# An antibody Fv against a primosomal protein N' domain

The surface this binder covers runs from a short helical stretch of the target onto neighbouring loops and strands, mixing hydrophobic side chains with exposed backbone and charged groups. The target is a primosomal protein N' 3' DNA-binding domain-containing protein from Rhizobiaceae.

Target sequence: MTEATALLVAAVKFKWQKDDKTYDYFIPNGLAPLVEVGRKVVVETARGETTVEVVSIKSESEKAQKTILRIVEPEVADEGEKA

Starting Fv: VH: QVQLQESGPGLVAPSQSLSITCTVSGFSLTYYNVNWVRQPPGKGLEWLGMISVFGSTSYNSALKSRLSISKDNSKSQVFLKMNSLHTDDTARYYCARQYYTYLDYWGQGTTVTVSS VL: DIVLTQSPASLSASVGETVTITCRASGNVLRVLAWYQQKQGKSPQLLVYYTDKLADGVPSRFSGSGSGTQYSLKINSLQPDDFGSYYCQHDIRLSTFGGGTKLEIK

Predicted complex (target, then binder):
């Protein structure tokens, strides 16, 4: 078996959380370059898609079961990202 | 509107190198990864590799020793190079924009024939 | 590397029929699985993403499902425009396509 590329893991917090608990989500290969601490990302939960914040990035996790779906793009009203 | 267009050599001799340019418009290479995919005549799609917004790359493990992907953000171009060509490398070569985990826009592809 | 095995490799069906194409992964792809449609002589087009979400403009007679290592694309009430090849793809480790399924008119 060729050496596999391990997925990175985002530890995230939900908006409604009152404690310091984090939740682990795998980062698909295509998203890895776009994910950094402080980035808002979307995950799928039992209640639907939910925006969460990345608080750390880890090289492994025993508890991750799902992936992040996408990053949240910045508000585009200022249009600065295209230039 | 988003467009990708591949430009390649058409015919290449075995043992030589292949160079293909993907020219993109309607989006910035600083916001989207680009993938390369090929399709031999009458066969399925084979992922070759990708280059990220930051210039990091990943490659198909069976082809990694022969592949190189690079880009020039200011020219809106992505480059594919493949060394040590064999006739089995005959295929249509596509570049495609990766939005998150999907290839949402594809070029029309360019056919490369490896023959003496 | 996670290998995707599609079945069947080809099938024939009539307009109005319902068909199901499967994609089996050699490891868990965590529902990060897409389906592409490629019509004869054309580039592939994104059809379904994240297992069961339809790309813009894709008719609701297409549906995806699955989890873990087992995924399916279902096409209800086949139309003439649906014939062509279908590919699954994951992006969990290195990105990989399935071998394809050619859907032909009976």
């Amino acid at each position: 078996m060729t050496e596999a590329t391990a997925l990175l893991v985002a530890a995230v917090k939900f908006k409604w959380q009152k404690d310091d608990k984090t939740y682990d989500y795998f980062i698909p290969n295509g998203l890895a370059p776009l994910v950094e601490v402080g980035r808002k990302v979307v995950v799928e939960t039992a209640r639907g898609e939910t925006t969460v914040e990345v608080v750390s990035i880890k090289s492994e996790s025993e508890k991750a079961q799902k992936t992040i779906l996408r990053i949240v793009e910045p508000e585009v009203a200022d249009e600065g990202e295209k230039a | 509107q988003v467009q990708l267009q591949e430009s390649g050599p058409g015919l290449v001799a075995p043992s030589q190198s292949l160079s293909i340019t993907c020219t993109v418009s309607g989006f910035s290479l600083t916001y989207y990864n680009v993938n390369w995919v090929r399709q031999p005549p009458g066969k399925g799609l084979e992922w070759l590799g990708m280059i990220s917004v930051f210039g990091s790359t990943s490659y198909n493990s069976a082809l990694k020793s022969r592949l190189s992907i690079s880009k020039d953000n200011s020219k809106s171009q992505v480059f594919l190079k493949m060394n040590s060509l064999h006739t089995d490398d005959t295929a249509r070569y596509y570049c495609a924009r990766q939005y998150y985990t999907y290839l949402d826009y594809w070029g029309q592809g360019t056919t490369v024939t490896v023959s003496s | 590397d996670i290998v995707l095995t599609q079945s069947p490799a080809s099938l024939s069906a009539s307009v109005g029929e319902t068909v199901t194409i499967t994609c089996r992964a050699s490891g868990n792809v965590l529902r990060v699985l897409a389906w592409y449609q490629q019509k004869q002589g054309k580039s592939p087009q994104l059809l379904v993403y994240y297992t069961d979400k339809l790309a813009d403009g894709v008719p609701s007679r297409f549906s995806g499902s699955g989890s873990g290592t087992q995924y399916s694309l279902k096409i209800n009430s086949l139309q003439p425009d649906d014939f062509g090849s279908y590919y699954c793809q994951h992006d969990i480790r290195l990105s990989t396509f399935g071998g394809g399924t050619k859907l032909e008119i009976k």

HC and LC denote the binder's heavy and light chains, each numbered sequentially rather than by an antibody scheme. All structures and binding effects here are computed, not measured.

At the start, HC CDR-H2 lies against target Pro33 and Leu34, while CDR-H3 reaches Pro28, Leu31, Arg70 and Glu73. LC CDR-L1 covers target Phe26, Pro28 and Thr67, CDR-L2 meets Glu44, Glu49 and Leu69, and CDR-L3 touches Leu7, Asn29 and Gly30. Each trial alters the best design so far, called the parent.

## HC S58Q/Y100M

Swapped into the parent, HC S58Q/Y100M boosts predicted binding. In CDR-H2, HC Ser58 has no lasting contact, whereas the longer Gln58 hydrogen-bonds to target Asn29. In CDR-H3, HC Met100 rests against target Arg70, as the tyrosine does. The new bond is a plausible source of the gain, but this trial cannot separate the swaps. Both are kept.

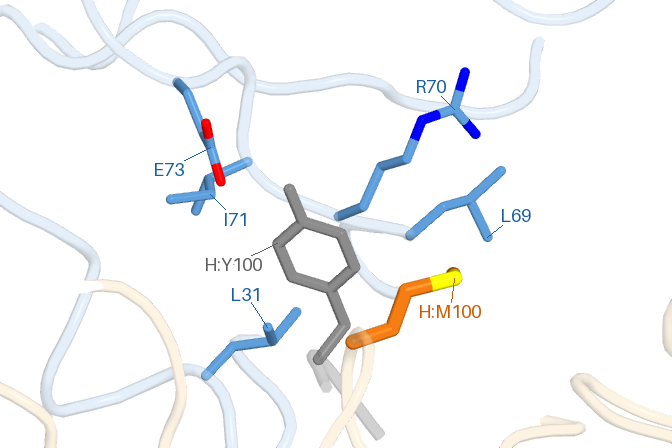
HC Y100M near target Leu31, Arg70 and Glu73, with the old side chain gray, the new one orange and target residues blue. These views use one predicted model apiece and draw its polar contacts as dashes; the description keeps to bonds found in a majority of the models.

## HC Q58E and LC D91N

In this binder, HC Q58E with LC D91N sharply reduces predicted binding. In the parent, HC Gln58 bonds to target Asn29, and LC Asp91 in CDR-L3 nestles against that residue, hydrogen-bonding to it and to the Gly30 backbone. The variant cannot be placed reliably on the target. Each swap preserves shape but changes charge and hydrogen-bond donors, so either could upset this polar cluster. Neither is kept.

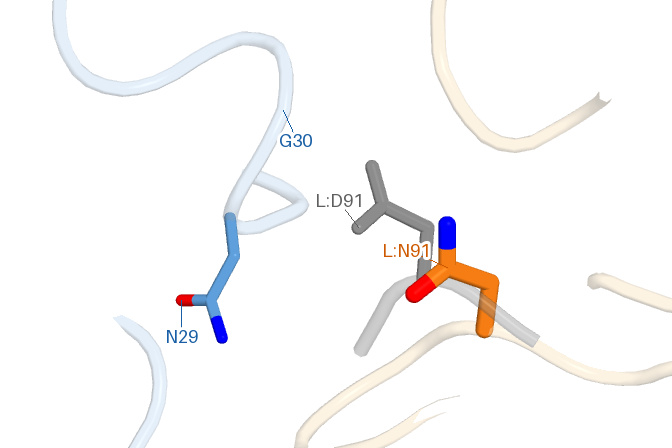
LC D91N beside target Asn29 and Gly30.

## HC S56D and LC I92L

Compared with the parent, the binder carrying HC S56D and LC I92L shows a gain in predicted affinity. HC Ser56 grazes target Pro33, while Asp56 has no steady partner. LC Leu92 retains the isoleucine's contact with target Leu7 and adds a backbone-to-backbone hydrogen bond with Asn29.

The binder also shifts: HC Met100 reaches target Leu31, and LC Arg93 trades its backbone bond to Asn29 for contact with Leu7. Moving the branch point of LC residue 92 may help the loop settle, though neither swap is tested alone. Both carry forward.

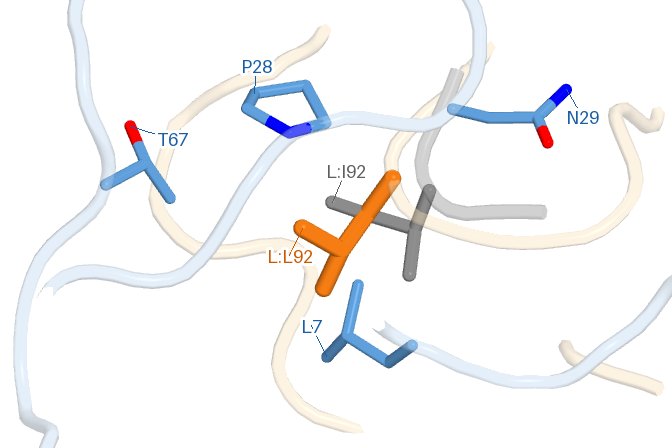
LC I92L near target Leu7, Pro28 and Asn29.

## HC G26T and LC L94N

The HC G26T and LC L94N variant is predicted to bind far less strongly than the parent. HC position 26, in CDR-H1, makes no steady contact before or after. LC Leu94 leans on target Thr5, a contact the polar Asn94 loses as the binder shifts and HC Met100 leaves target Leu31. Lost hydrophobic contact may be responsible, but replacing a flexible glycine could also strain its loop. The parent stays.

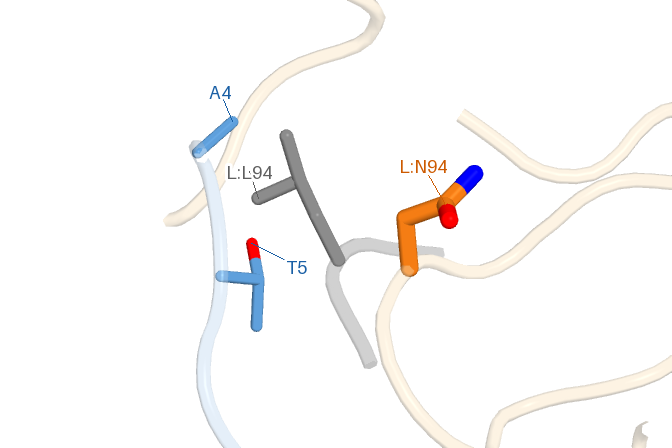
LC L94N beside target Ala4 and Thr5.

## LC D91Y

Consider LC D91Y, which greatly worsens predicted binding. The hydrogen bonds from LC Asp91 to target Asn29 and Gly30 give way to a model with no dependable binding orientation. A bulky, uncharged ring probably cannot stand in for a compact carboxylate so close to the target backbone. Aspartate is retained.

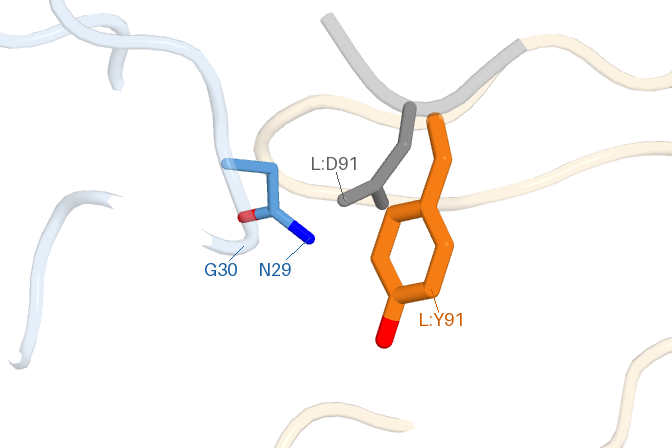
LC D91Y near target Asn29 and Gly30, with the variant overlaid on the parent's pose.

## LC V32R/Y50F

Set against the parent, the LC V32R/Y50F variant binds much more weakly in the prediction. LC Val32 in CDR-L1 normally touches target Pro28, and LC Tyr50 in CDR-L2 covers target Leu69. The variant finds no convincing position on the target. A long, charged arginine seems ill suited to the proline contact, although the missing tyrosine hydroxyl may also matter. Both swaps are dropped.

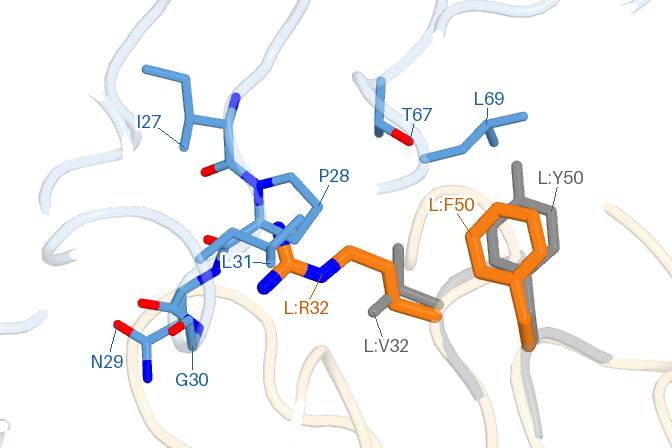
LC V32R/Y50F overlaid on the parent's pose, near target Pro28, Thr67 and Leu69.

## HC M100R

Introduced into the parent, HC M100R severely impairs predicted binding. HC Met100 contacts target Leu31 and Arg70. The arginine still touches Arg70 but loses Leu31, and the backbone bond between LC Leu92 and target Asn29 disappears. Bringing two positive charges together probably costs more than the remaining contact repays. The swap is discarded.

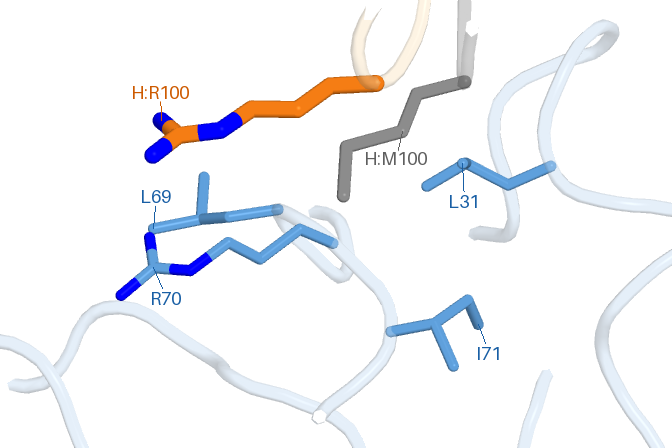
HC M100R beside target Leu31 and Arg70.

## LC L30V

In this binder, LC L30V reduces computed binding. Like the leucine, LC Val30 in CDR-L1 touches target Phe26 and Thr67, and it adds Lys66. However, the binder shifts, and although HC Gln58 settles against target Asn29, LC Asp91 and Leu92 each lose a hydrogen bond to it. The shorter side chain may draw the light chain out of register, so extra contacts need not mean a better fit. Leucine stays.

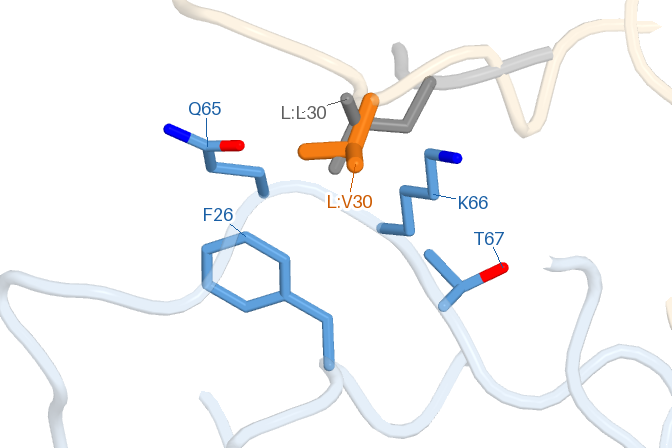
LC L30V near target Phe26, Lys66 and Thr67.

## LC L94F

Relative to the parent, the binder carrying LC L94F shows a large loss of predicted affinity. LC Phe94 gives up the leucine's contact with target Thr5 and only brushes Asn29. The binder moves, breaking the contacts of HC Gln58 with target Asn29, HC Met100 with Leu31 and LC Val32 with Pro28.

New hydrogen bonds, from HC Gln98 to the target Gly30 backbone and from the LC Arg93 backbone to Asn29, apparently do not compensate. With the earlier asparagine variant, this suggests that the site needs leucine's shape as well as its hydrophobicity. The parent is unchanged.

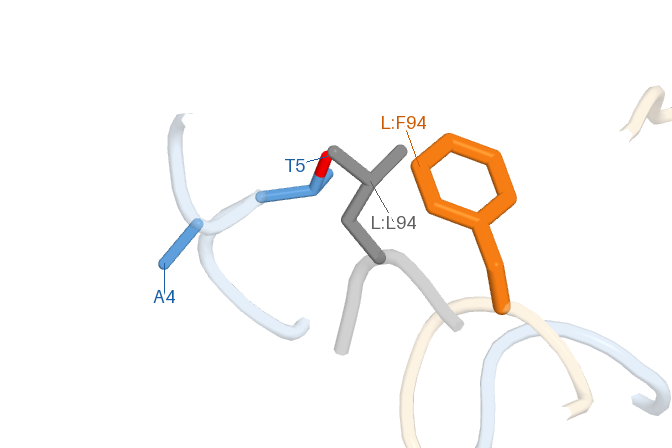
LC L94F beside target Ala4 and Thr5.

## LC L30D/D91Y

The LC L30D/D91Y variant is expected to bind far less strongly than the parent. The swaps put a charge where LC Leu30 meets target Phe26 and Thr67, and a ring where LC Asp91 meets Asn29 and Gly30. No trustworthy complex emerges. Because D91Y does this alone, the trial says little about L30D. Neither is kept.

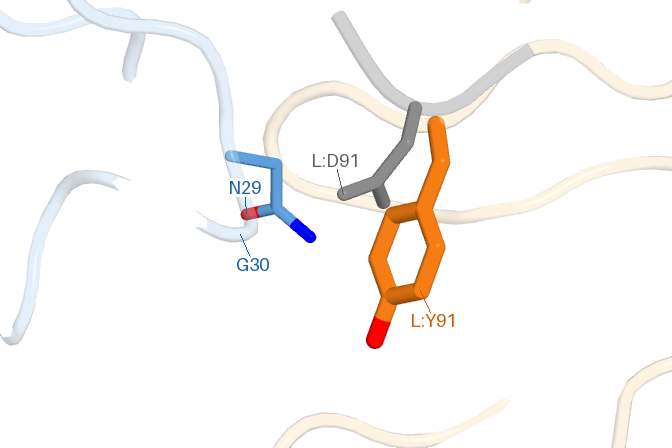
LC D91Y near target Asn29 and Gly30, with the variant superimposed on the parent's pose.

## HC M100N

Consider HC M100N, which improves predicted binding. HC Asn100 touches target Leu31 and Arg70 just as methionine does, so the contacts do not explain the gain. A small, neutral amide may sit more comfortably beside Arg70, consistent with the poor result for a long, positive side chain here. This variant becomes the parent.

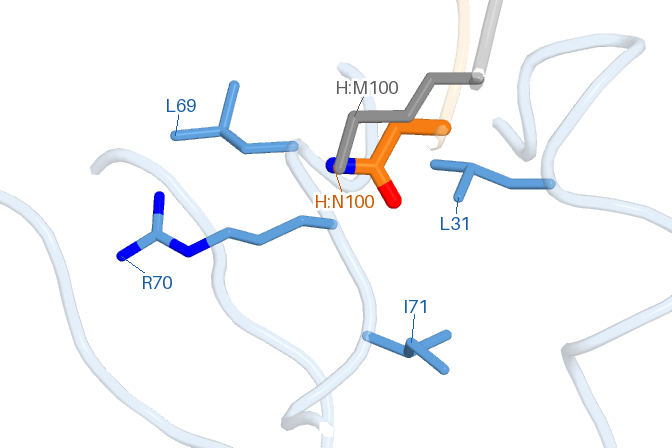
HC M100N beside target Leu31 and Arg70.

## HC Q58T

Between the HC Q58T variant and the parent, the variant is modelled to bind much more weakly. HC Gln58 hydrogen-bonds to target Asn29, whereas Thr58 scarcely reaches it. Like the original serine, threonine seems too short to make the bond, which supports a role for glutamine in the first trial's gain. Glutamine stays.

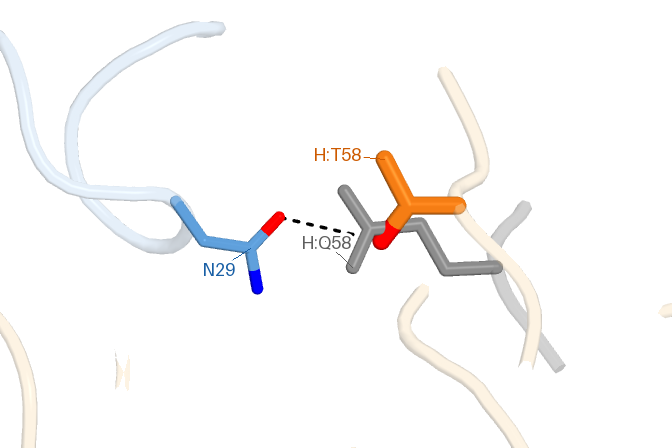
HC Q58T beside target Asn29.

## HC G26S/Y32Q

Swapped into the parent, HC G26S/Y32Q leaves predicted binding about the same. Both CDR-H1 residues originally skim target Glu79. After a shift of the binder, HC Ser26 grazes target Lys82 and HC Gln32 has no lasting contact. Such peripheral touches probably contribute little. The pair is not adopted.

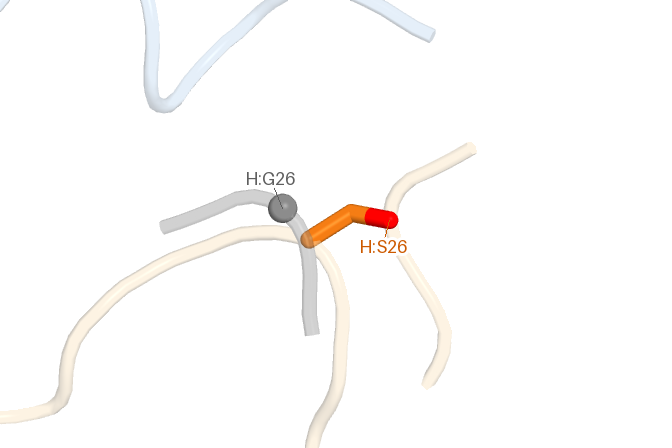
HC G26S, with no target residue near enough to be drawn.

## HC S52R/Y102R

In this binder, HC S52R/Y102R lowers predicted affinity. HC Arg52 in CDR-H2 keeps the serine's contact with target Pro33 and adds hydrogen bonds to Asn29, including its backbone. HC position 102 in CDR-H3 has no steady contact either way. The binder shifts, LC Asp91 loses its bonds to target Asn29, and LC Val32 leaves Pro28. Arg52 may be competing for an already well-paired residue, though an indirect effect of Arg102 remains possible. Both are dropped.

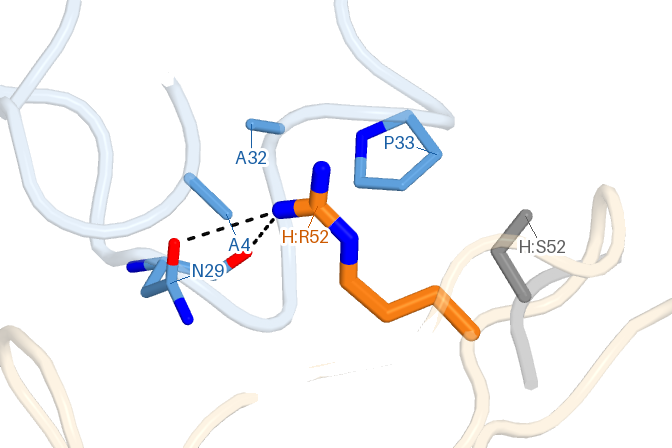
HC S52R near target Asn29, Ala32 and Pro33.

## HC N33H

Compared with the parent, the binder carrying HC N33H gains predicted affinity. In CDR-H1, HC His33 preserves the asparagine's hydrogen bond to the target Gly30 backbone and also lays its ring against Gly30 and Pro33. Elsewhere, LC Tyr50 gains a hydrogen bond to target Thr67. Histidine probably suits this site because it adds flat contact surface while still bonding to the backbone. The swap carries forward.

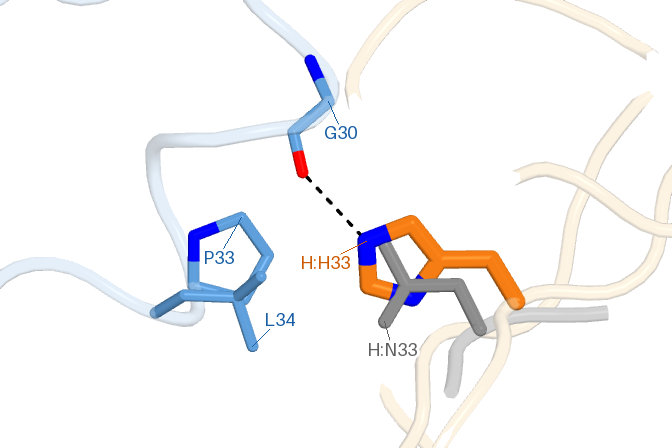
HC N33H beside target Gly30, Pro33 and Leu34.

## HC F54Y

The HC F54Y variant appears, by computation, to bind about as strongly as the parent. Either ring at this CDR-H2 position rests on target Pro33, and the added hydroxyl finds no partner. The shared aromatic face is probably what counts. Phenylalanine is retained.

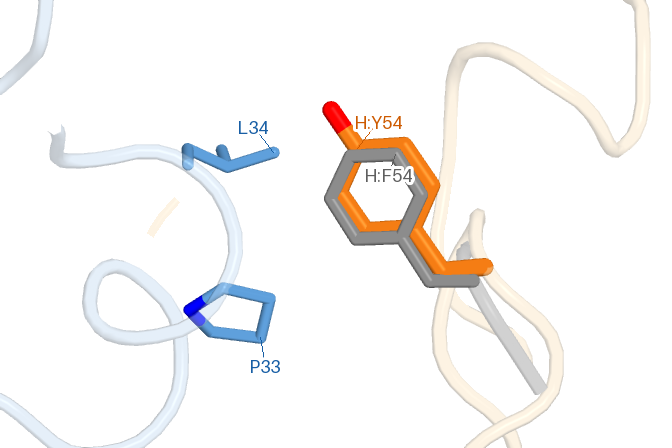
HC F54Y near target Pro33 and Leu34.

## HC Q98N

Consider HC Q98N, which markedly worsens predicted binding. Both glutamine and asparagine at this CDR-H3 position only graze target Gly30, but LC Tyr50 loses its bond to target Thr67. The direct contacts do not account for so large an effect; the longer side chain may support the surrounding loops. The parent stays.

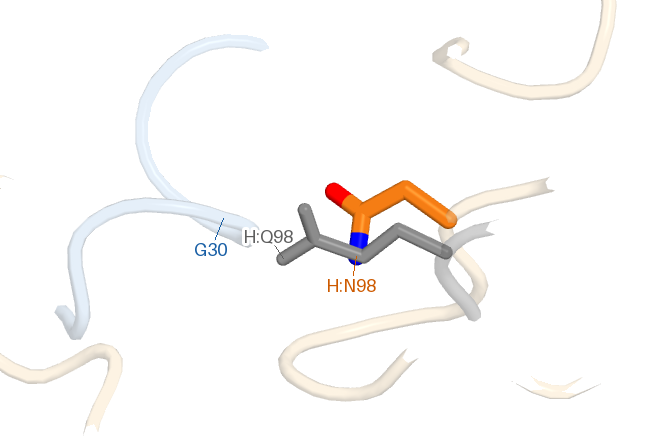
HC Q98N beside target Gly30.

## The resulting design

The best design carries HC N33H/S56D/S58Q/Y100N and LC I92L. It is predicted to bind far better than the starting Fv, with a confidently modelled interface.

Final Fv: VH: QVQLQESGPGLVAPSQSLSITCTVSGFSLTYYHVNWVRQPPGKGLEWLGMISVFGDTQYNSALKSRLSISKDNSKSQVFLKMNSLHTDDTARYYCARQYNTYLDYWGQGTTVTVSS VL: DIVLTQSPASLSASVGETVTITCRASGNVLRVLAWYQQKQGKSPQLLVYYTDKLADGVPSRFSGSGSGTQYSLKINSLQPDDFGSYYCQHDLRLSTFGGGTKLEIK

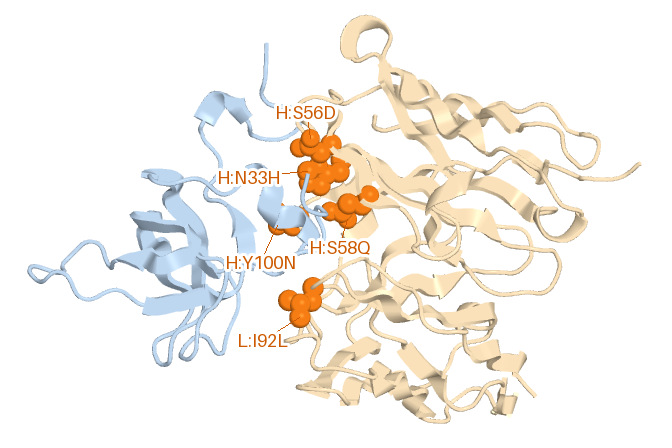
The final complex, with the target pale blue, the binder pale orange and side chains that differ from the start as orange spheres.

## What this target wants from a binder

The predictions favor a close polar fit around target Asn29 and Gly30. This comes from a compact carboxylate at LC Asp91, the backbone of LC Leu92, a long neutral amide at HC Gln58 and a hydrogen-bonding ring at HC His33. Beside target Leu31 and Arg70, they favor the small, neutral HC Asn100, and at HC position 98 they prefer glutamine to asparagine.

Around this centre, they favor well-fitted nonpolar contacts: LC Leu30 on target Phe26 and Thr67, LC Val32 on Pro28, LC Leu92 on Leu7, LC Leu94 on Thr5, and phenylalanine or tyrosine at HC position 54 on Pro33. LC Tyr50 covers target Leu69 and bonds to Thr67. The final model also pairs HC Tyr99 with target Glu73 and has salt bridges from LC Lys53 to Glu49 and from HC framework Lys64 to Glu3, though no trial tests these.

The predictions argue against positive charge next to target Arg70, bulky rings at LC positions 91 and 94, and shorter side chains at HC position 58 or LC position 30. They also disfavor new contacts that come at the expense of the existing hydrogen bonds to target Asn29.